# Changing a minibinder against an IS66 family transposase

The target is an IS66 family transposase from Betaproteobacteria.

Target sequence: MVPLRRRSREFPAHLPREVVEHKPQGCDCPECGGRLRKLGEDASEMLDYVPGYFRVIRHVRPRLSCSRCAKVVQEAAPSRPIARGMAAAGLLAQVVVAKYADHTPLYRQAGIYRRAGIELDRATLASWVRESAALLQPLADAVGRYVREAQKIHTDDT

Starting binder: QDEDKDEKRDKFIDDTIDIVIKKFKEKFKFIKENPKDKKKRKRAIKENLYELIAFFFELWAKKKQ

Predicted structure:
């Protein structure tokens, strides 16, 4: 039986895919010990950035059923940095660093990504920055303190 | 209870920050070793910030499972 697939090609087909499979650990039904058979799979894609290019992470979750008791077994979807967000870690990092370290406003970023074939509107980018800032606050405090201490030590050595 | 959940969340945050700070210290040695050229130092800081932020987001996502 082939499951109905959702449209999985939201991102340009030319982007490299990294496939990550999320399958249950064992071969046996946790309920009754019967053999598990593959019924199909669910797939979802996230957009990622690595230095120099975009890539797509394709998360594949096989659906298995017990041949004995018909229980369906499937590994849970992986957590995302932003709940239900399409952006993987590298892309979120790219947007934040470009905005704050390169002083590239979000409207300009959207234009840059569009020329690379990636349509991301400004409202989406703004939402990612807001969510990312909330997650990063404790880390930013710790790193900022450490960097200021290191700069002070370096200055004194001159 | 909510108390236990808050305590586990606080430990998760602290552990994640410790791992990321350790990684930052290793990369910051490179920045310290190249102090004279402000352009090179600024670039190195930016590249290390990107890597740290991406690493933090990956750890955060994994730990939420």
């Amino acid at each position: 039986m082939v499951p109905l697939r959702r449209r999985s090609r939201e991102f340009p087909a030319h982007l490299p895919r990294e496939v990550v499979e999320h399958k249950p650990q064992g071969c046996d039904c946790p309920e009754c010990g019967g053999r598990l058979r593959k019924l199909g799979e669910d797939a979802s894609e996230m957009l990622d950035y690595v230095p120099g290019y975009f890539r797509v992470i394709r998360h594949v979750r096989p659906r298995l059923s017990c041949s004995r008791c018909a229980k369906v077994v499937q590994e849970a979807a992986p957590s995302r940095p932003i709940a239900r967000g399409m952006a993987a870690a590298g892309l979120l990092a790219q947007v934040v660093v470009a905005k704050y370290a390169d002083h590239t406003p979000l409207y300009r970023q959207a234009g840059i990504y569009r020329r690379a074939g990636i349509e991301l509107d400004r409202a989406t980018l703004a939402s990612w920055v807001r969510e990312s800032a909330a997650l990063l606050q404790p880390l930013a405090d710790a790193v900022g303190r450490y960097v200021r201490e290191a700069q002070k030590i370096h200055t004194d050595d001159t | 209870q909510d108390e236990d959940k808050d305590e586990k969340r606080d430990k998760f945050i602290d552990d994640t920050i410790d791992i990321v700070i350790k990684k930052f210290k290793e990369k910051f040695k490179f920045i310290k070793e190249n102090p004279k050229d402000k352009k090179k130092r600024k670039r190195a800081i930016k590249e290390n910030l990107y890597e740290l932020i991406a690493f933090f987001f990956e750890l955060w996502a994994k730990k939420k499972q």

Every structure and binding outcome here is a computed prediction, with no experiment behind it.

## Round 1: Phe57Leu

The Phe57Leu change is predicted to be neutral for binding. On the binder's second helix, leucine keeps phenylalanine's contacts with the target's Ala89, Leu92, Leu135 and Leu136 but misses Pro81 and Ser132. Covering the leucine-rich centre apparently suffices. The starting design remains the reference.

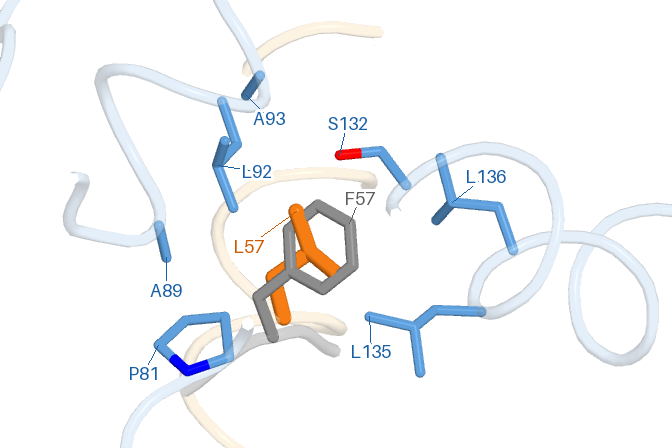
Phe57Leu near the target's Pro81, Leu92 and Leu136, with the old side chain gray, the new orange and target residues blue. In every panel, a dashed line is a polar contact in that particular model; only those that persist from model to model count as bonds in the text.

## Round 2: Phe56Trp

Relative to the reference, Phe56Trp is expected to bind about the same. Phenylalanine lies against the target's Leu135, Leu136 and Leu139. Tryptophan hydrogen-bonds to the Leu135 backbone and reaches Pro138, but the binder's Ile17 loses that proline, perhaps cancelling the gain. Phe56 stays.

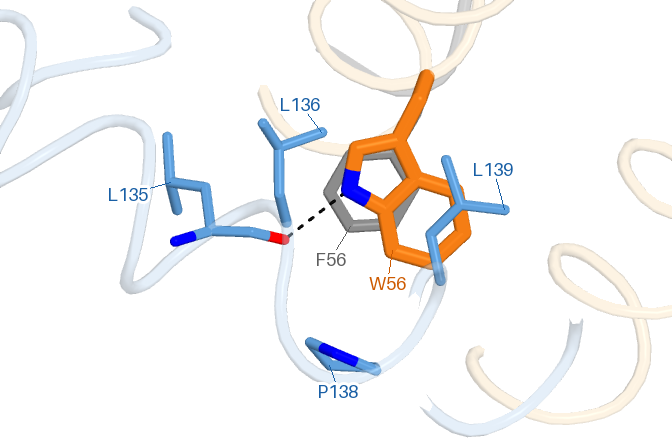
Phe56Trp with the target's Leu135, Leu136, Pro138 and Leu139.

## Round 3: Lys25Pro

The predicted verdict on Lys25Pro is weaker binding. Lysine rests against the target's Tyr146, whereas the variant cannot be placed reliably. Proline lacks a backbone amide hydrogen and plausibly distorts the binder's first helix. The change is dropped.

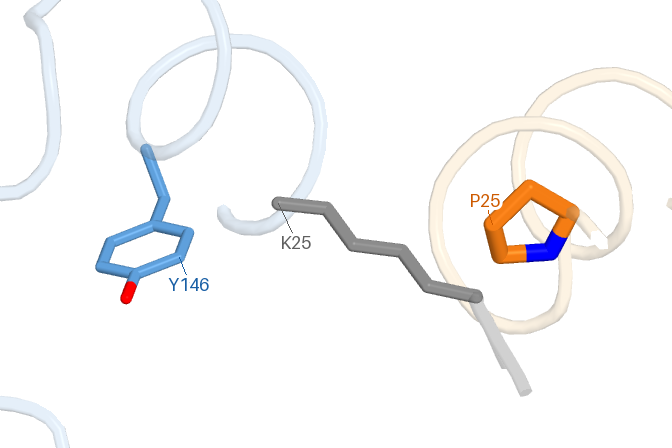
Lys25Pro beside the target's Tyr146.

## Round 4: Tyr50Phe/Phe57Tyr

With Tyr50Phe/Phe57Tyr, modelled binding gets worse, and the binder's placement becomes uncertain. One change removes a hydroxyl where the binder hydrogen-bonds to the backbone of the target's Tyr49; the other adds one among the target's leucines. Either could be costly, and neither is kept.

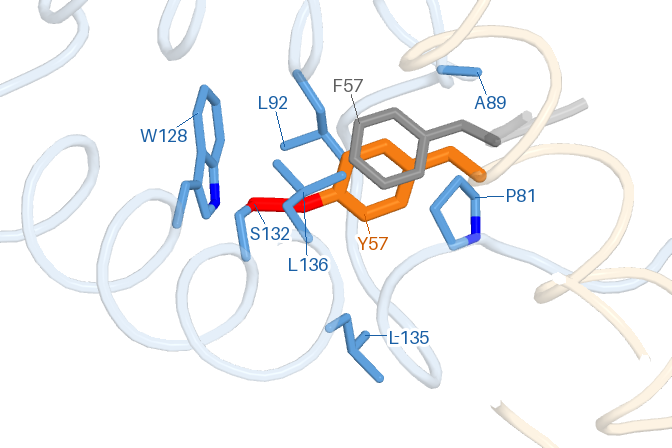
Phe57Tyr among the target's Leu92, Trp128, Leu135 and Leu136.

## Round 5: Ile21Phe

Carrying Ile21Phe, the predicted complex appears more stable than the reference. Isoleucine touches the target's Ala142 and Val143; phenylalanine keeps both and extends to Tyr146, so the ring probably covers this hydrophobic surface better. The binder's Phe28 also gains a backbone hydrogen bond to Tyr146, though Lys25 lets go of it. This becomes the reference.

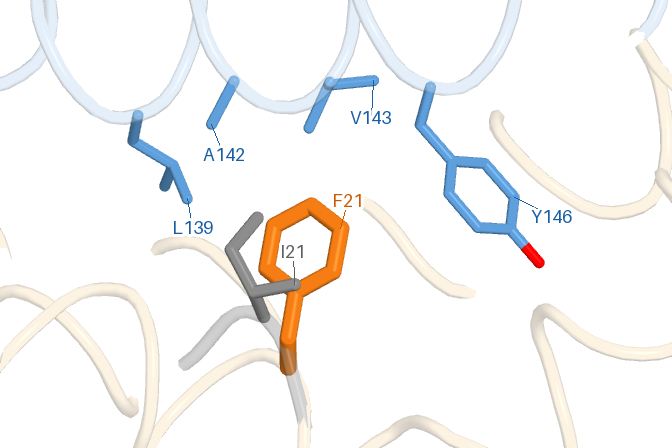
Ile21Phe with the target's Leu139, Ala142, Val143 and Tyr146.

## Round 6: Lys36Ser

The Lys36Ser change is expected to leave binding unaltered. Lysine, in the loop between the binder's helices, touches the target's His154, while serine finds no lasting partner. This peripheral contact seems dispensable. The reference stands.

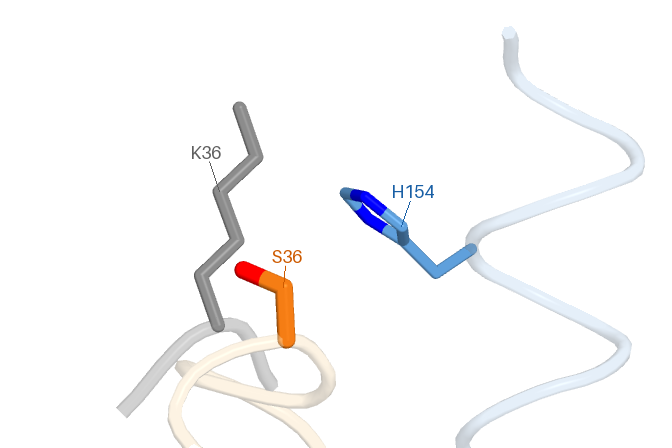
Lys36Ser near the target's His154.

## Round 7: Leu52Arg/Trp60Phe

Against the reference, Leu52Arg/Trp60Phe is predicted to bind far worse. The original leucine meets the target's Leu139 and the tryptophan its Leu135, but the variant has no dependable binding geometry. A charge against hydrophobic surface could be expensive, although this round cannot separate the changes. The pair is discarded.

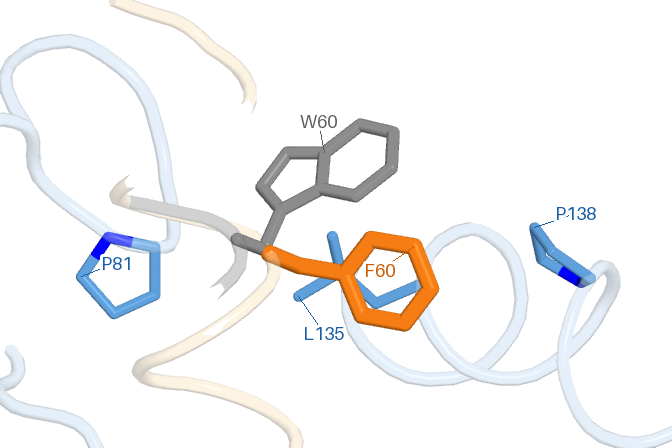
Trp60Phe with the target's Pro81, Leu135 and Pro138.

## Round 8: Asp10Lys/Ile17Thr

For Asp10Lys/Ile17Thr, the computed verdict is improved binding. Binder position 10 has no stable target contact before or after, and threonine touches the target's Pro138 and Leu139 just as isoleucine does. Further along the first helix, Val20 gains the target's Leu139 and Phe24 its Val143 and Tyr146, while Ile13, Phe28 and Ile31 lose contacts. The helix may sit differently, but neither change can be credited alone. Both enter the reference.

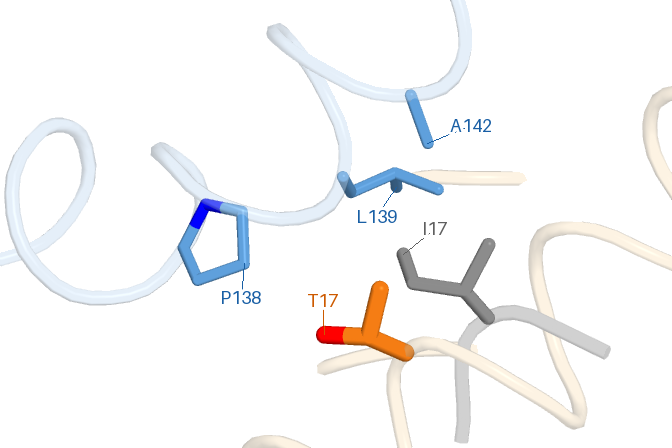
Ile17Thr with the target's Pro138, Leu139 and Ala142.

## Round 9: Phe28Met

When it comes to Phe28Met, predicted binding stays where it was. Phenylalanine contacts the target's Tyr146 and Val147, and methionine retains only Tyr146. A flexible hydrophobic side chain seems adequate here, but Phe28 is retained.

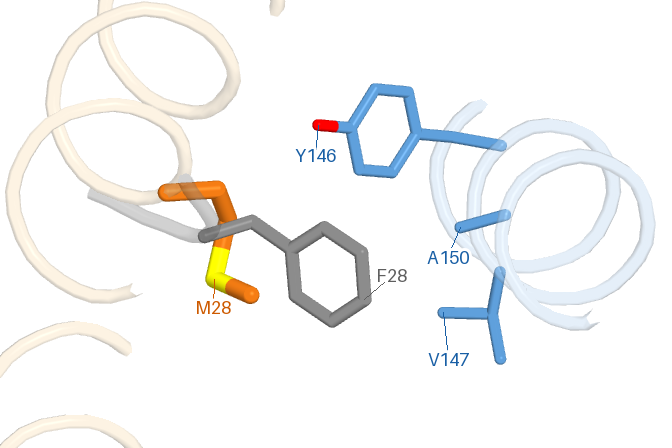
Phe28Met with the target's Tyr146, Val147 and Ala150.

## Round 10: Phe24Leu

With Phe24Leu, the modelled complex appears far less stable than the reference. Phenylalanine sits against the target's Val143 and Tyr146; with leucine, the binder's position is no longer well defined. Hydrophobicity alone seems insufficient, and the ring's size and flat shape probably matter. Phe24 stays.

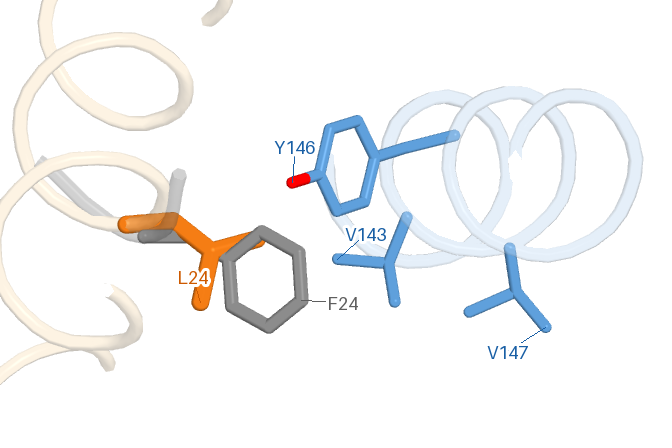
Phe24Leu with the target's Val143, Tyr146 and Val147.

## Round 11: Ala54Lys

The Ala54Lys change is neutral for predicted binding. Alanine only grazes the target's Ala89, Gly90 and Ala93. Lysine lies more fully against Ala89 and Gly90, but its charge comes close to the binder's own Arg55, which may offset the benefit. It is not adopted.

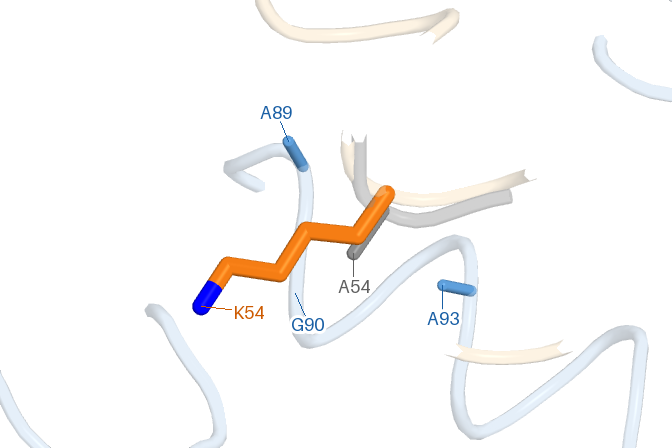
Ala54Lys with the target's Ala89, Gly90 and Ala93.

## Round 12: Lys63Asn

Compared with the reference, Lys63Asn is expected to bind far worse. In the binder's tail, Lys63 lies against the target's Ser79 and makes backbone hydrogen bonds with it. Asparagine holds no persistent contact, and the binder's Lys64 and Gln65 lose the target's Ala76 and Ala77. Lysine may help keep the whole tail aligned with this loop, and it stays.

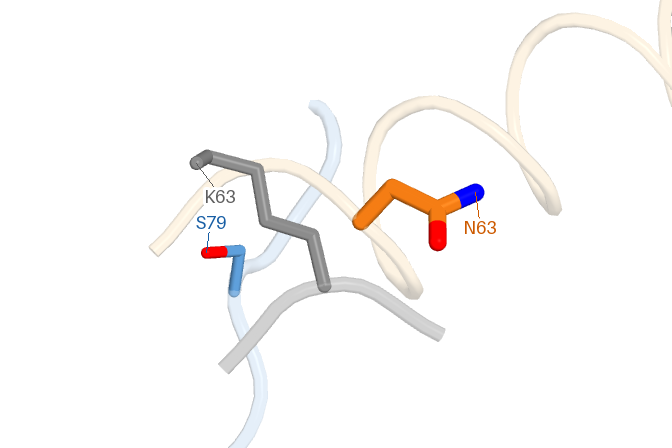
Lys63Asn beside the target's Ser79.

## Round 13: Trp60Phe

The verdict on Trp60Phe by itself is stronger predicted binding. Phenylalanine keeps tryptophan's contacts with the target's Pro81 and Leu135, adding Arg80 and a backbone hydrogen bond to Ser79. The smaller ring may let the helix end settle closer to this loop, even as the binder's Lys46 loses its salt bridge to the target's Asp102. This becomes the reference. It also points to Leu52Arg as the likely problem in round 7, although the background differed.

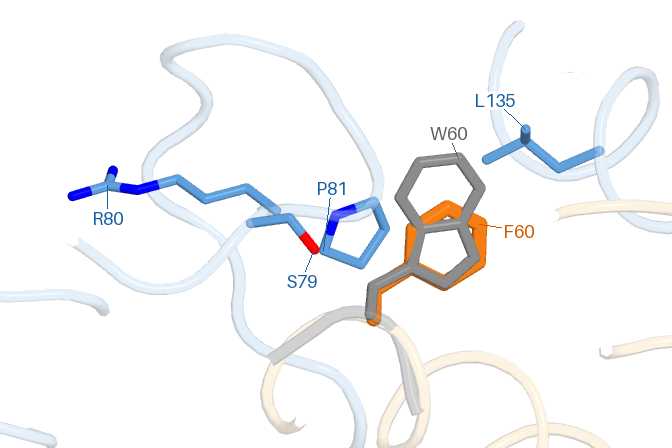
Trp60Phe with the target's Ser79, Arg80, Pro81 and Leu135.

## Round 14: Phe24Tyr

With Phe24Tyr, computed binding gets much worse. Tyrosine fails to hold phenylalanine's contacts with the target's Val143 and Tyr146, and the binder's Phe28 takes them up instead. The site may lack room or a partner for the hydroxyl. Together with the leucine result, this suggests a need for an unsubstituted ring. The change is dropped.

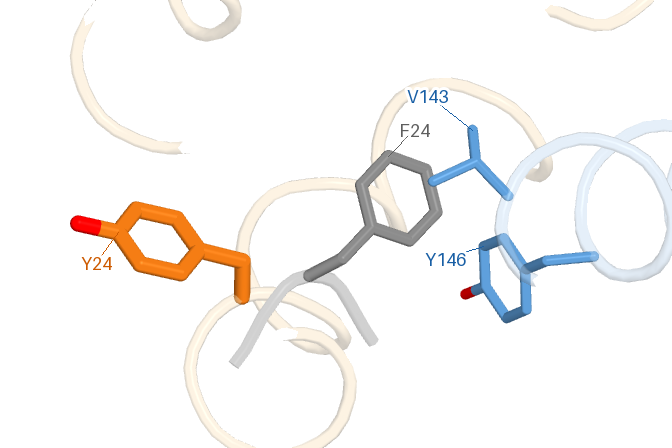
Phe24Tyr with the target's Val143 and Tyr146.

## Round 15: Ile53Tyr

Carrying Ile53Tyr, the predicted complex looks much less stable. Tyrosine keeps isoleucine's contacts with the target's Ala93 and Leu136 and adds Val96 and Val97, but the binder's Tyr50 loses its hydrogen bond to the target's Gly90 backbone. Despite touching more surface, the bulky, polar-tipped ring probably disturbs the fit. Ile53 stays.

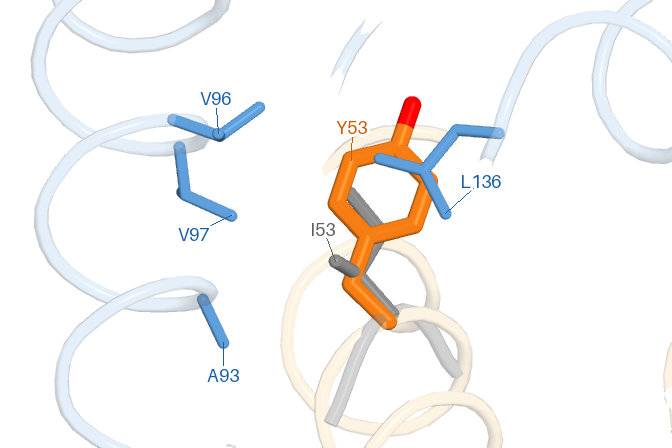
Ile53Tyr with the target's Ala93, Val96, Val97 and Leu136.

## Round 16: Ile53Pro

The Ile53Pro change is predicted to hurt binding badly. Proline still meets the target's Ala93 and Leu136, so local contacts do not explain the loss. It may bend the second helix, consistent with the binder's Phe60 losing its hydrogen bond to the target's Ser79. The reference is unchanged.

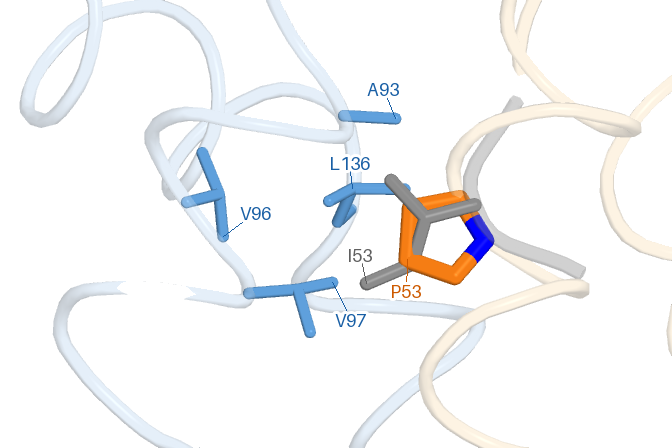
Ile53Pro with the target's Ala93, Val96, Val97 and Leu136.

## Round 17: Arg41Met

Relative to the reference, Arg41Met is predicted to bind worse. Both side chains, early in the second helix, touch the target's Val147, leaving no obvious local cause. Farther away, the binder's Tyr50 and Phe60 lose hydrogen bonds to the target's Gly90 and Ser79 respectively, hinting at a shifted helix. Arg41 is kept.

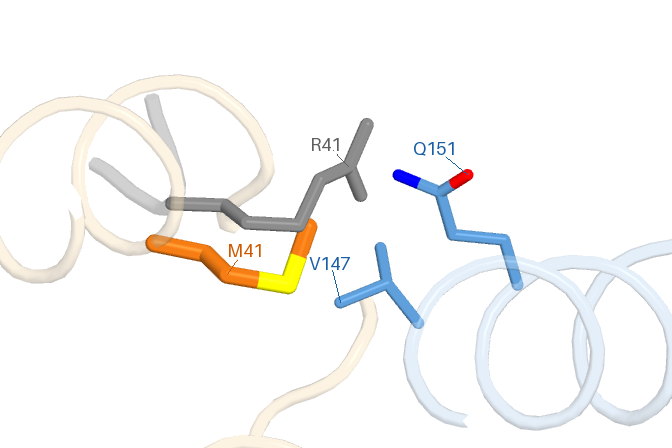
Arg41Met near the target's Val147 and Gln151.

## Round 18: Phe28Met/Tyr50Phe

The modelled verdict on Phe28Met/Tyr50Phe is worsened binding. Methionine meets the target's Tyr146, which Phe28 now only brushes. Phe50 preserves tyrosine's contacts with the target's Pro51, Gly90, Ala93 and Gln94 but loses the hydrogen bonds to its Tyr49 and Gly90 backbones. Since Phe28Met was neutral on an earlier reference, the missing hydroxyl is the likelier cause, though never tested alone. Neither change is kept.

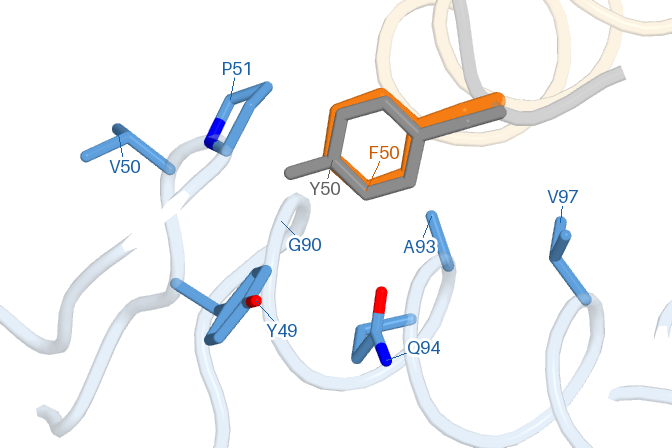
Tyr50Phe with the target's Tyr49, Pro51, Gly90, Ala93 and Gln94.

## Round 19: Phe24Tyr/Ala54Lys

As for Phe24Tyr/Ala54Lys, predicted binding gets worse. Tyr24 again loses the target's Val143 and Tyr146, while Lys54 lies against its Ala89 and Gly90, making firmer contact than alanine. The single changes implicate the tyrosine, and lysine does not make up the loss. The pair is dropped.

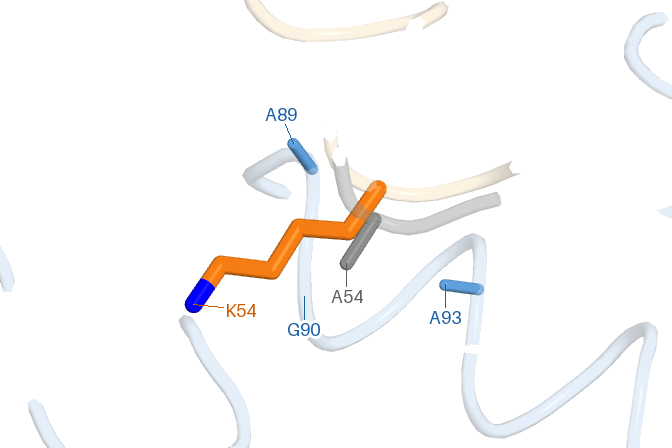
Ala54Lys with the target's Ala89, Gly90 and Ala93.

## The resulting design

The best design is the reference from round 13, carrying Asp10Lys/Ile17Thr/Ile21Phe/Trp60Phe. It is predicted to bind far better than the starting binder, with a confidently modelled interface.

Final binder: QDEDKDEKRKKFIDDTTDIVFKKFKEKFKFIKENPKDKKKRKRAIKENLYELIAFFFELFAKKKQ

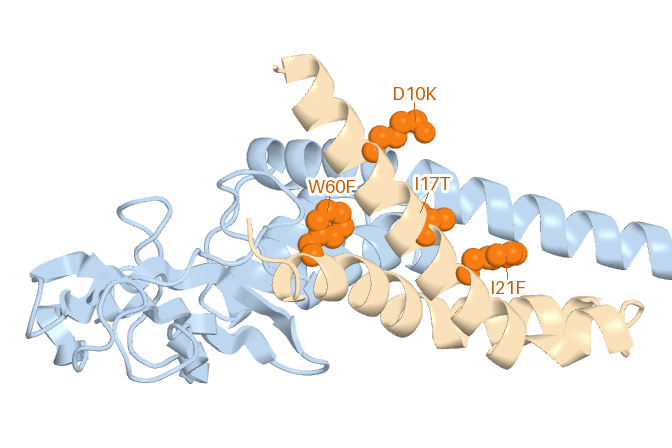
The whole final complex, with the target pale blue, the binder pale orange and the changed side chains as orange spheres.

## What this target wants

The predictions favor close-fitting hydrophobic side chains on two intact helices. On the binder's first helix, that means phenylalanines at 21 and 24 against the target's Val143 and Tyr146. On the second, Ile53, Phe56 and Phe57 cover the surface around the target's Leu136, with tryptophan tolerated at 56 and leucine at 57.

Around that core, the models prefer Tyr50, which hydrogen-bonds to the target's backbone, along with Phe60 and Lys63 at the target's Ser79 loop. They also favor keeping Arg41 and taking Lys10 and Thr17 as a pair. Binder positions 28, 36 and 54 look more forgiving.

The predictions argue against proline within either helix, leucine or tyrosine at 24, tyrosine at 53, asparagine at 63 and probably arginine at 52. Extra contacts alone do not ensure better predicted binding; the side chain's shape and polarity must also suit its site.